Designing a nanobody against YcgR

The target is YcgR from Marinobacter, a flagellar brake protein that binds the messenger c-di-GMP. The sequence used here may represent a single domain.

Target sequence: MQVNAGIQITDSSGETFTGTCIDLSATGMQLLVDRPMEVGATLSTRMDSADAQVAALETECEVMRCQQQDDGYLLGVNITRLAQ

Starting nanobody sequence: EVQLVESGGGLVQAGDSLRLSCTASGRLASNEAVAWFRQAPGKEREFVSVIRWSDGGTDYADSVRGRFSISADSAKNTVYLQMNSLKPEDTAVYYCAVGLNFPGFDLRAAESYLHWGQGTQVTVSS

This is the structural model for those sequences.
Amino acid sequence: MQVNAGIQITDSSGETFTGTCIDLSATGMQLLVDRPMEVGATLSTRMDSADAQVAALETECEVMRCQQQDDGYLLGVNITRLAQ
Amino acid sequence: EVQLVESGGGLVQAGDSLRLSCTASGRLASNEAVAWFRQAPGKEREFVSVIRWSDGGTDYADSVRGRFSISADSAKNTVYLQMNSLKPEDTAVYYCAVGLNFPGFDLRAAESYLHWGQGTQVTVSS
């Protein structure tokens, strides 16, 4: 599912930054971010829903791929659990 | 990683009742849903019922509506499927699954589910 929405990302060091969630499935996401990340790195994410009746989507993820692009880095991540 | 354990399956006669349980190894999030799917031999896996963890809202396949009831005990991380008036066509392996309750995702579709149990056999004889 294409989402193209802002997403908060927290890396393993505890640094929080914003990216764009391009695509979302039950098992993974594609994220556009402003920095490279290592394959195998873990991330926590938070993405607000456009529907105010639905809680923000909070996940724990693992980076599976990182591809440099003109406007940043495209990450493929697996969702390891849904958190909240 | 969340693990799911189903229990409660067995061999029963038509008209009998069974109660299935699904226990998750960790706490479930408000944007998760817990569903039951079933698969009979030679058939594709089909949706049975779902409960949303956020508000307890439920949905059922037409073939089980009025006979099956899904419920949750959030303190125990456990979901139940009460199956009444069982028919031979209910014979299947029943799978518990945890998935994403988020706009754009179809809770009746297996693709919305991240974690799956090993399944429990339900056999209904005439």

The site on the target combines strand residues L24, S25, M47, L57 and I79 to L82 with loop residues M1, A26, T27, D48, S49, V54 to A56, A83 and Q84. Everything said here about structures and binding comes from computation, with nothing measured.

Both chains are numbered sequentially, so nanobody positions do not follow a standard antibody scheme. Every mutation is in the nanobody, and each round modifies the running best and is compared with it. At the outset that is the starting design, which cannot be placed on the target with confidence.

Round 1. Gain, loss or no change from P103L/S112D?

Prediction: Loss. Both mutations lie in the binder's CDR3 loop, where leucine replaces a backbone-stiffening proline and aspartate adds a negative charge. Neither design has a reliable pose, so contacts cannot explain the result. The starting design stays.

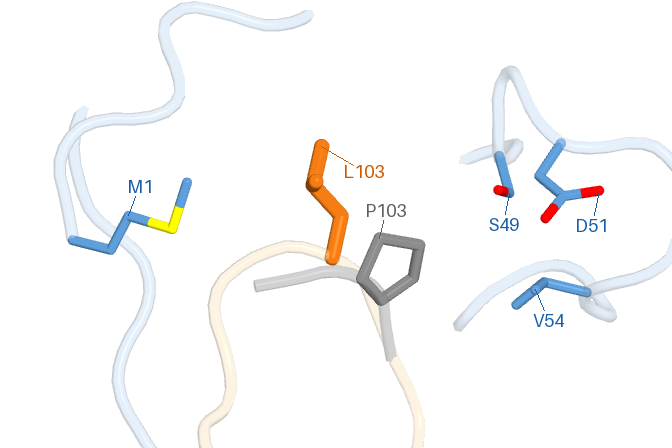
P103L near target M1, S49, D51 and V54, with the old side chain gray, the new one orange and target residues blue. The close-ups each come from a single predicted structure, whose polar contacts are dashed; the discussion ignores those that don't recur across predictions.

Round 2. If the L100R/F102L variant were made, would it lose its grip on the target?

Prediction: Yes, its grip would loosen. CDR3 trades a hydrophobic leucine for a charged arginine and gives up an aromatic ring. Less nonpolar surface may be a handicap, but the placement is too uncertain to tell. Neither mutation is kept.

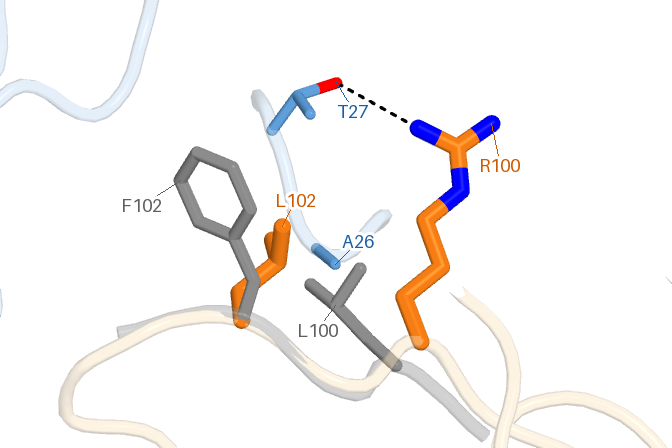
F102L and L100R, with the old binder overlaid on the new pose, beside target A26 and T27.

Round 3. True or false: the S30Y/F102I variant binds less tightly than the running best.

Prediction: True, it binds less tightly. A large tyrosine replaces a small serine in CDR1, while the flat ring at binder position 102 becomes a branched aliphatic chain. The model still finds no convincing arrangement, and the pair is dropped.

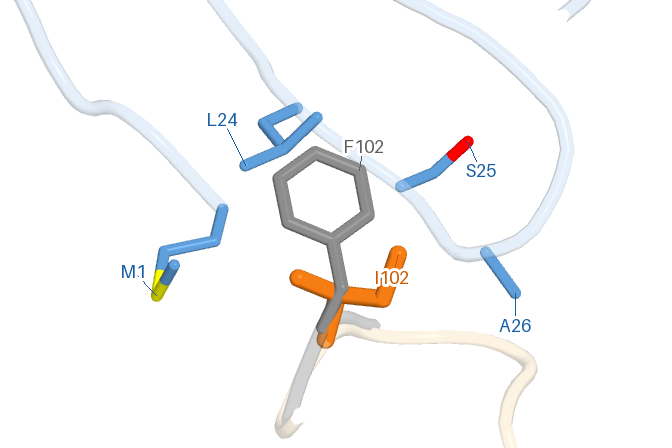
F102I, with the old binder overlaid on the new pose, beside target M1, L24, S25 and A26.

Round 4. Is the L100W/F102H variant a stronger binder than the running best?

Prediction: No, weaker. Tryptophan adds considerable bulk to CDR3, and histidine offers a smaller, more polar ring than phenylalanine. With no trustworthy interface to inspect, the cause remains open. The starting design stands.

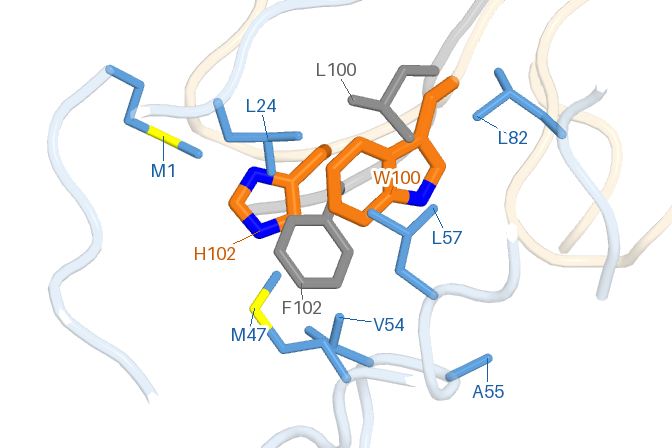
L100W and F102H among target M1, L24, M47, V54, A55, L57 and L82.

Round 5. Does the S30G/E32H variant bind more or less avidly than the running best?

Prediction: Less avidly. Glycine gives the CDR1 backbone more freedom, and histidine removes a negative charge two positions along. The nanobody's position remains unresolved, and both mutations are set aside.

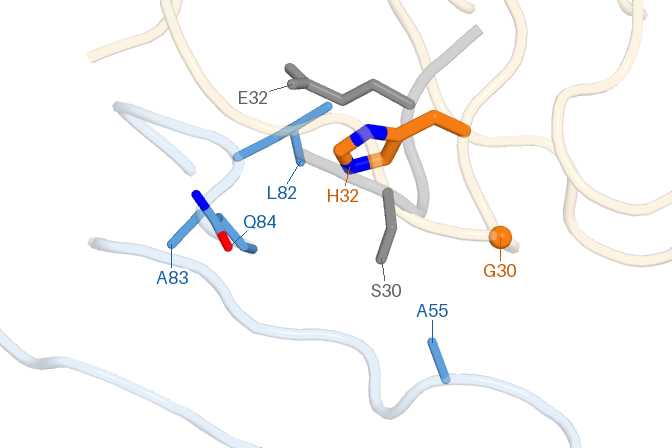
E32H and S30G near target A55, L82, A83 and Q84.

Round 6. Briefly, what does G99F/Y113P do to binding?

Prediction: Impairs it. These mutations sit near opposite ends of CDR3. Losing a flexible glycine and gaining a proline both restrict the backbone, which could distort the loop, though there is no dependable pose to check. The pair is discarded.

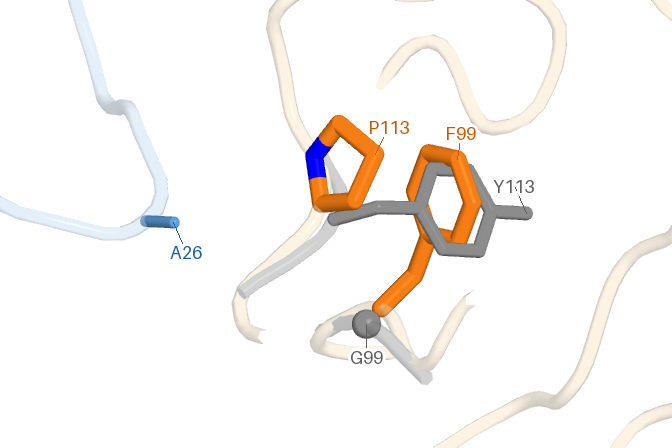
Y113P and G99F, with the old binder overlaid on the new pose, beside target A26.

Round 7. Gain, loss or no change from E32W/F102H?

Prediction: Loss. A bulky tryptophan replaces the CDR1 glutamate, and CDR3 again receives the more polar histidine. Simply adding a large aromatic group does not settle the nanobody onto the target here. The starting design remains the running best.

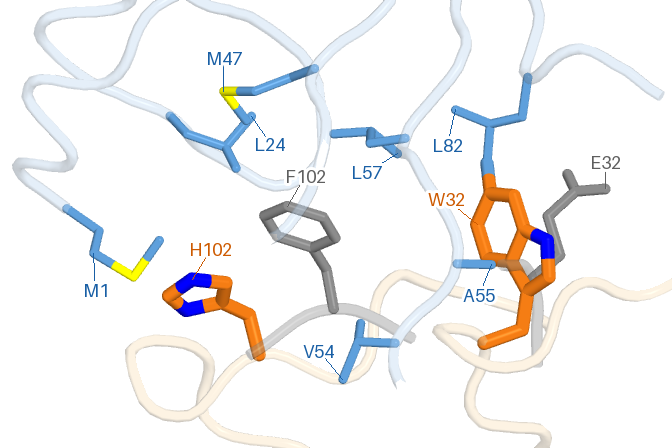
F102H and E32W among target M1, L24, M47, V54, A55, L57 and L82.

Round 8. Would the A29L/L100I variant lose its grip on the target?

Prediction: No, its grip would tighten greatly. A confident pose now appears. In CDR1, the binder's L29 rests against target L82, A83 and Q84, while in CDR3 its I100 lies against target A26 and L82. Elsewhere, binder F102 and F105 each cover a largely nonpolar patch.

Leucine reaches farther than alanine, and isoleucine keeps leucine's hydrophobicity while moving the branch closer to the backbone. Together they plausibly let two loops close around target L82, although their separate contributions are unknown. This variant becomes the running best.

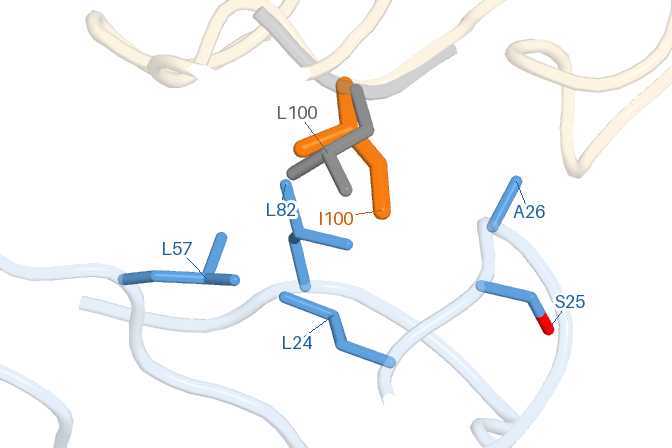
L100I beside target L24, S25, A26, L57 and L82.

Round 9. True or false: the F105Y/Y113A variant binds less tightly than the running best.

Prediction: True, much less tightly. Before the change, binder F105 nestles against target M1, L24, S25 and A26, while binder Y113 only grazes target A26. Afterward, the model cannot place the nanobody reliably. Tyrosine's hydroxyl may be hard to accommodate in that patch, or removing the ring at 113 may deprive CDR3 of support. The round 8 design stays.

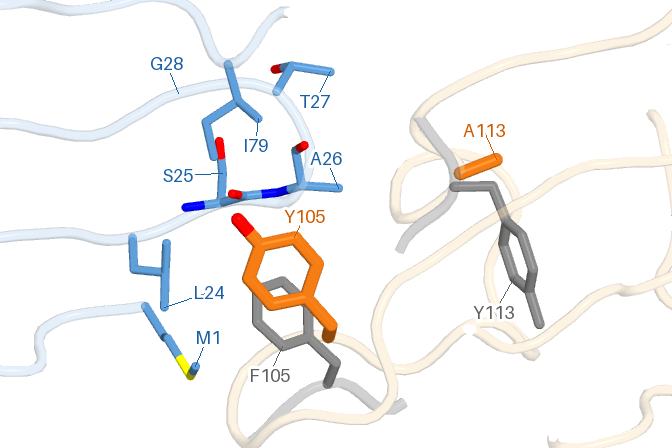
F105Y and Y113A, overlaid on the earlier design's pose, near target M1, L24, S25, A26, T27, G28 and I79.

Round 10. Is the F102W/S112N variant a stronger binder than the running best?

Prediction: No, far weaker. Binder F102 had been lying against target M47, S49, V54 and L57, with binder S112 just brushing target A26. Both replacements are larger, and the pose becomes uncertain. Either the bigger ring fits poorly in this version of the interface or asparagine disturbs the loop, and this round cannot distinguish the two. Neither is carried forward.

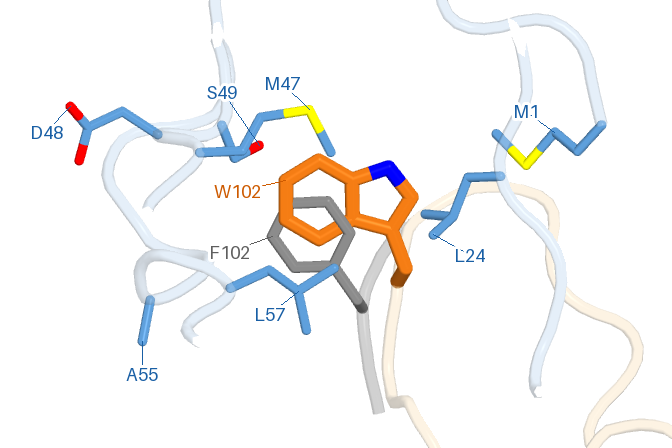
F102W among target M1, L24, M47, D48, S49, A55 and L57.

Round 11. Does the L29I/S112D variant bind more or less avidly than the running best?

Prediction: Less avidly. Binder I29 meets the same target residues as leucine did, L82, A83 and Q84, and binder D112 skims target A26 as serine did. Binder N31 gains a hydrogen bond to the backbone of target A55 and a contact with target L57, while binder L114 loses its contact with target R81.

These exchanges do not clearly account for the decline. A charge at the edge of a nonpolar surface might be costly, but that is only an inference. The round 8 design remains.

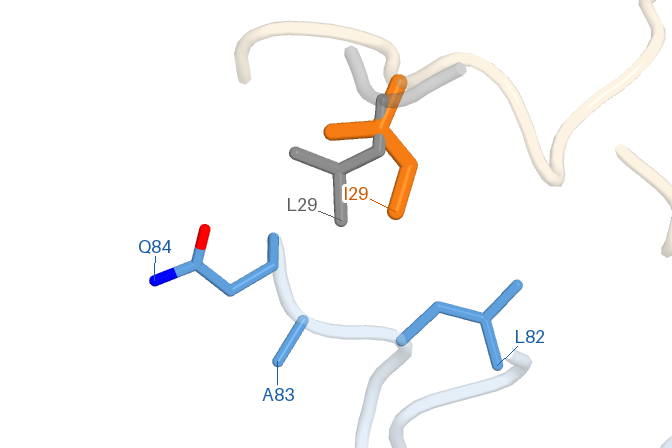
L29I beside target L82, A83 and Q84.

Round 12. Briefly, what does F102L/F105L do to binding?

Prediction: Impairs it severely. Both CDR3 phenylalanines become leucines, and no credible pose survives. Binder F102 had covered target M47, S49, V54 and L57, and binder F105 had covered target M1 and L24 to A26. Leucine is hydrophobic too, which suggests that the size or flat shape of at least one ring matters. Both phenylalanines stay.

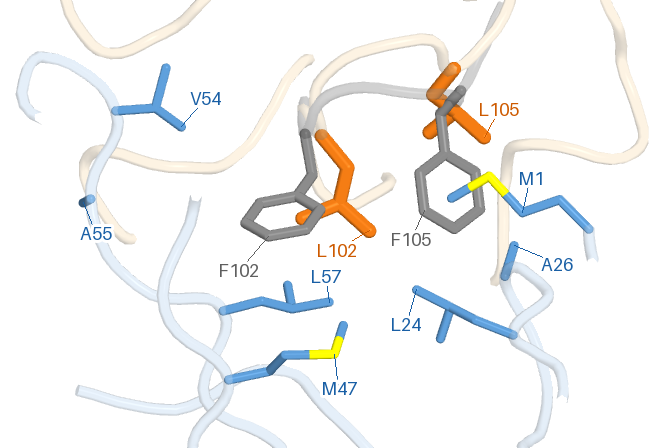
F102L and F105L, overlaid on the earlier design's pose, near target M1, L24, A26, M47, V54, A55 and L57.

Round 13. Gain, loss or no change from F105M/S112D?

Prediction: A large loss. Flexible methionine replaces the ring resting on target M1 and L24 to A26, aspartate replaces the serine at the rim, and the placement again becomes unreliable. Round 11 held its pose with S112D, so suspicion falls mainly on F105M. Since tyrosine and leucine also appear in variants that lose the pose, the patch seems to prefer a plain, rigid phenyl ring. The running best is unchanged.

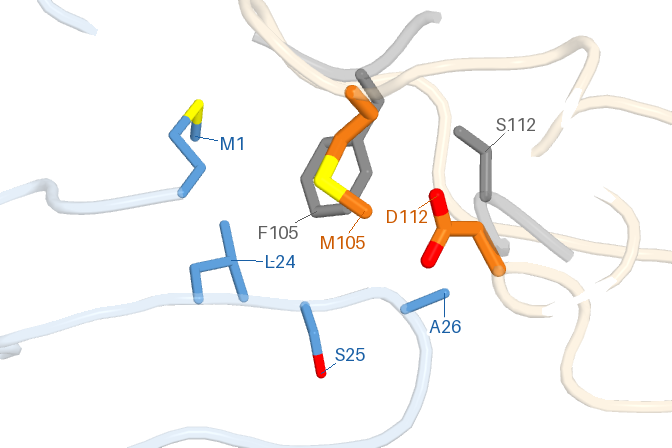
F105M and S112D near target M1, L24, S25 and A26.

Round 14. Would the L29V/Y113H variant lose its grip on the target?

Prediction: No, its grip would tighten. The shorter binder V29 still reaches target L82, A83 and Q84, and binder H113, like tyrosine before it, makes only glancing contact with target A26. Binder N31 gains a hydrogen bond to the backbone of target A55 and a contact with target L57, while binder F102 slips away from target M47.

Valine may let CDR1 sit more snugly, but the same N31 contacts arose in round 11 without a net benefit, so they cannot be the whole explanation. Both mutations join the running best.

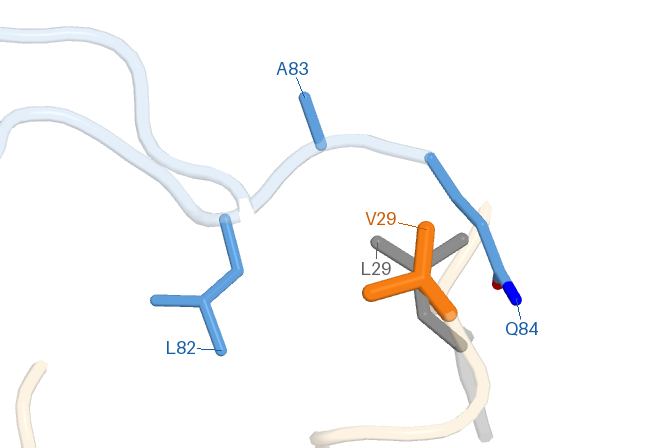
L29V beside target L82, A83 and Q84.

Round 15. True or false: the N31T/F102W variant binds less tightly than the running best.

Prediction: False; it binds more tightly. In CDR1, binder T31 gives up asparagine's hydrogen bond and close packing, and only lightly touches target A55, A56, L57, L82 and A83. In CDR3, binder W102 keeps target S49 and L57, leaves V54, and reaches L24 and M47. It also takes over hydrogen bonding to the backbone of target A55.

Tryptophan offers both a broad nonpolar face and an NH donor, which suits a hydrophobic patch edged by exposed backbone. Its different showing in round 10 suggests that context matters: T31 may make room for it, or S112N may have caused the earlier loss. Both mutations are kept.

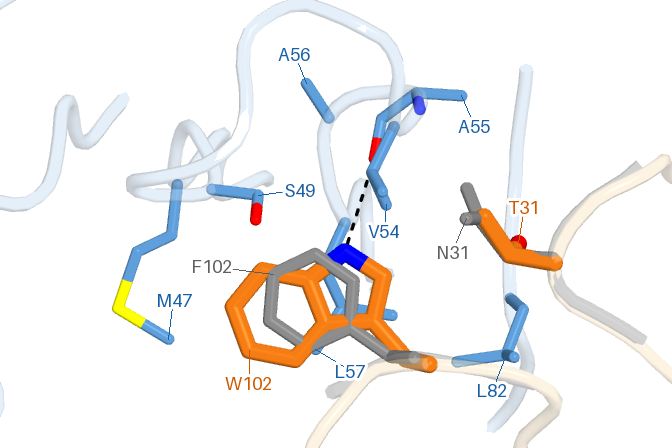
F102W and N31T among target M47, S49, V54, A55, A56, L57 and L82.

Round 16. Is the S30A/W102F variant a stronger binder than the running best?

Prediction: No, weaker. Binder F102 contacts target S49, V54, A56 and L57, but lacks tryptophan's reach to L24 and M47 and its hydrogen bond to A55. The backbone hydrogen bond from binder S30 to target Q84 also disappears, with A30 merely brushing target A55. Alanine has the same backbone groups, so this suggests a shift in CDR1.

Binder T31 settles more closely against target A55 and L57, apparently without making up the difference. The result supports tryptophan at 102, though S30A may share the responsibility. Neither mutation is kept.

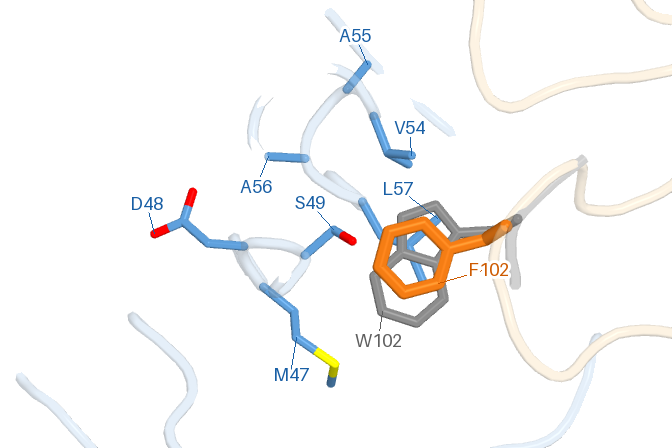
W102F among target M47, D48, S49, V54, A55, A56 and L57.

The best design overall comes from round 15 and carries A29V/N31T/L100I/F102W/Y113H. It has a confidently modelled interface and is predicted to bind far better than the starting nanobody.

Final nanobody sequence: EVQLVESGGGLVQAGDSLRLSCTASGRLVSTEAVAWFRQAPGKEREFVSVIRWSDGGTDYADSVRGRFSISADSAKNTVYLQMNSLKPEDTAVYYCAVGINWPGFDLRAAESHLHWGQGTQVTVSS

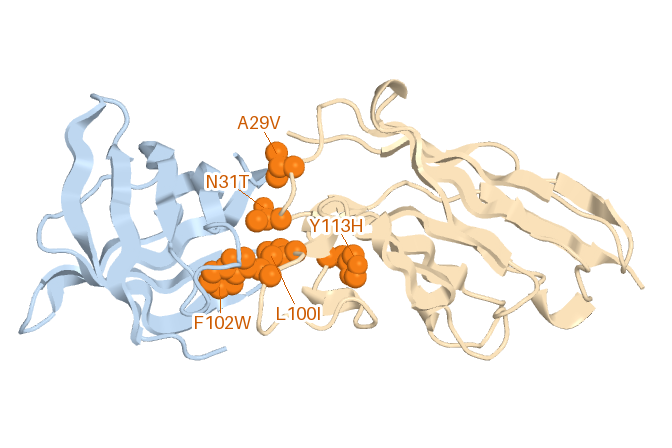
The whole final complex, with the target pale blue, the binder pale orange and side chains that differ from the start as orange spheres.

What does this target want from a binder?

The predictions favor closely fitted hydrophobic contacts from CDR1 and CDR3. Around target L82, they favor a compact valine at binder position 29 and an isoleucine at 100, which also reaches target A26. Binder E32 adds packing against target L82, and the backbone of binder S30 hydrogen bonds to target Q84.

Two aromatic residues carry much of the remaining interface. At binder position 102, alongside threonine at 31, the predictions favor tryptophan, which covers target L24, M47, S49 and L57 and hydrogen bonds to the A55 backbone. At 105 they favor phenylalanine against target M1 and L24 to A26. Between the two, binder P103 rests on target V54.

The predictions discourage swapping those rings for aliphatic chains, adding a hydroxyl at binder position 105, or replacing binder S112 with aspartate or asparagine. Every mutation was tried with a partner, so these preferences are best supported in the combinations described.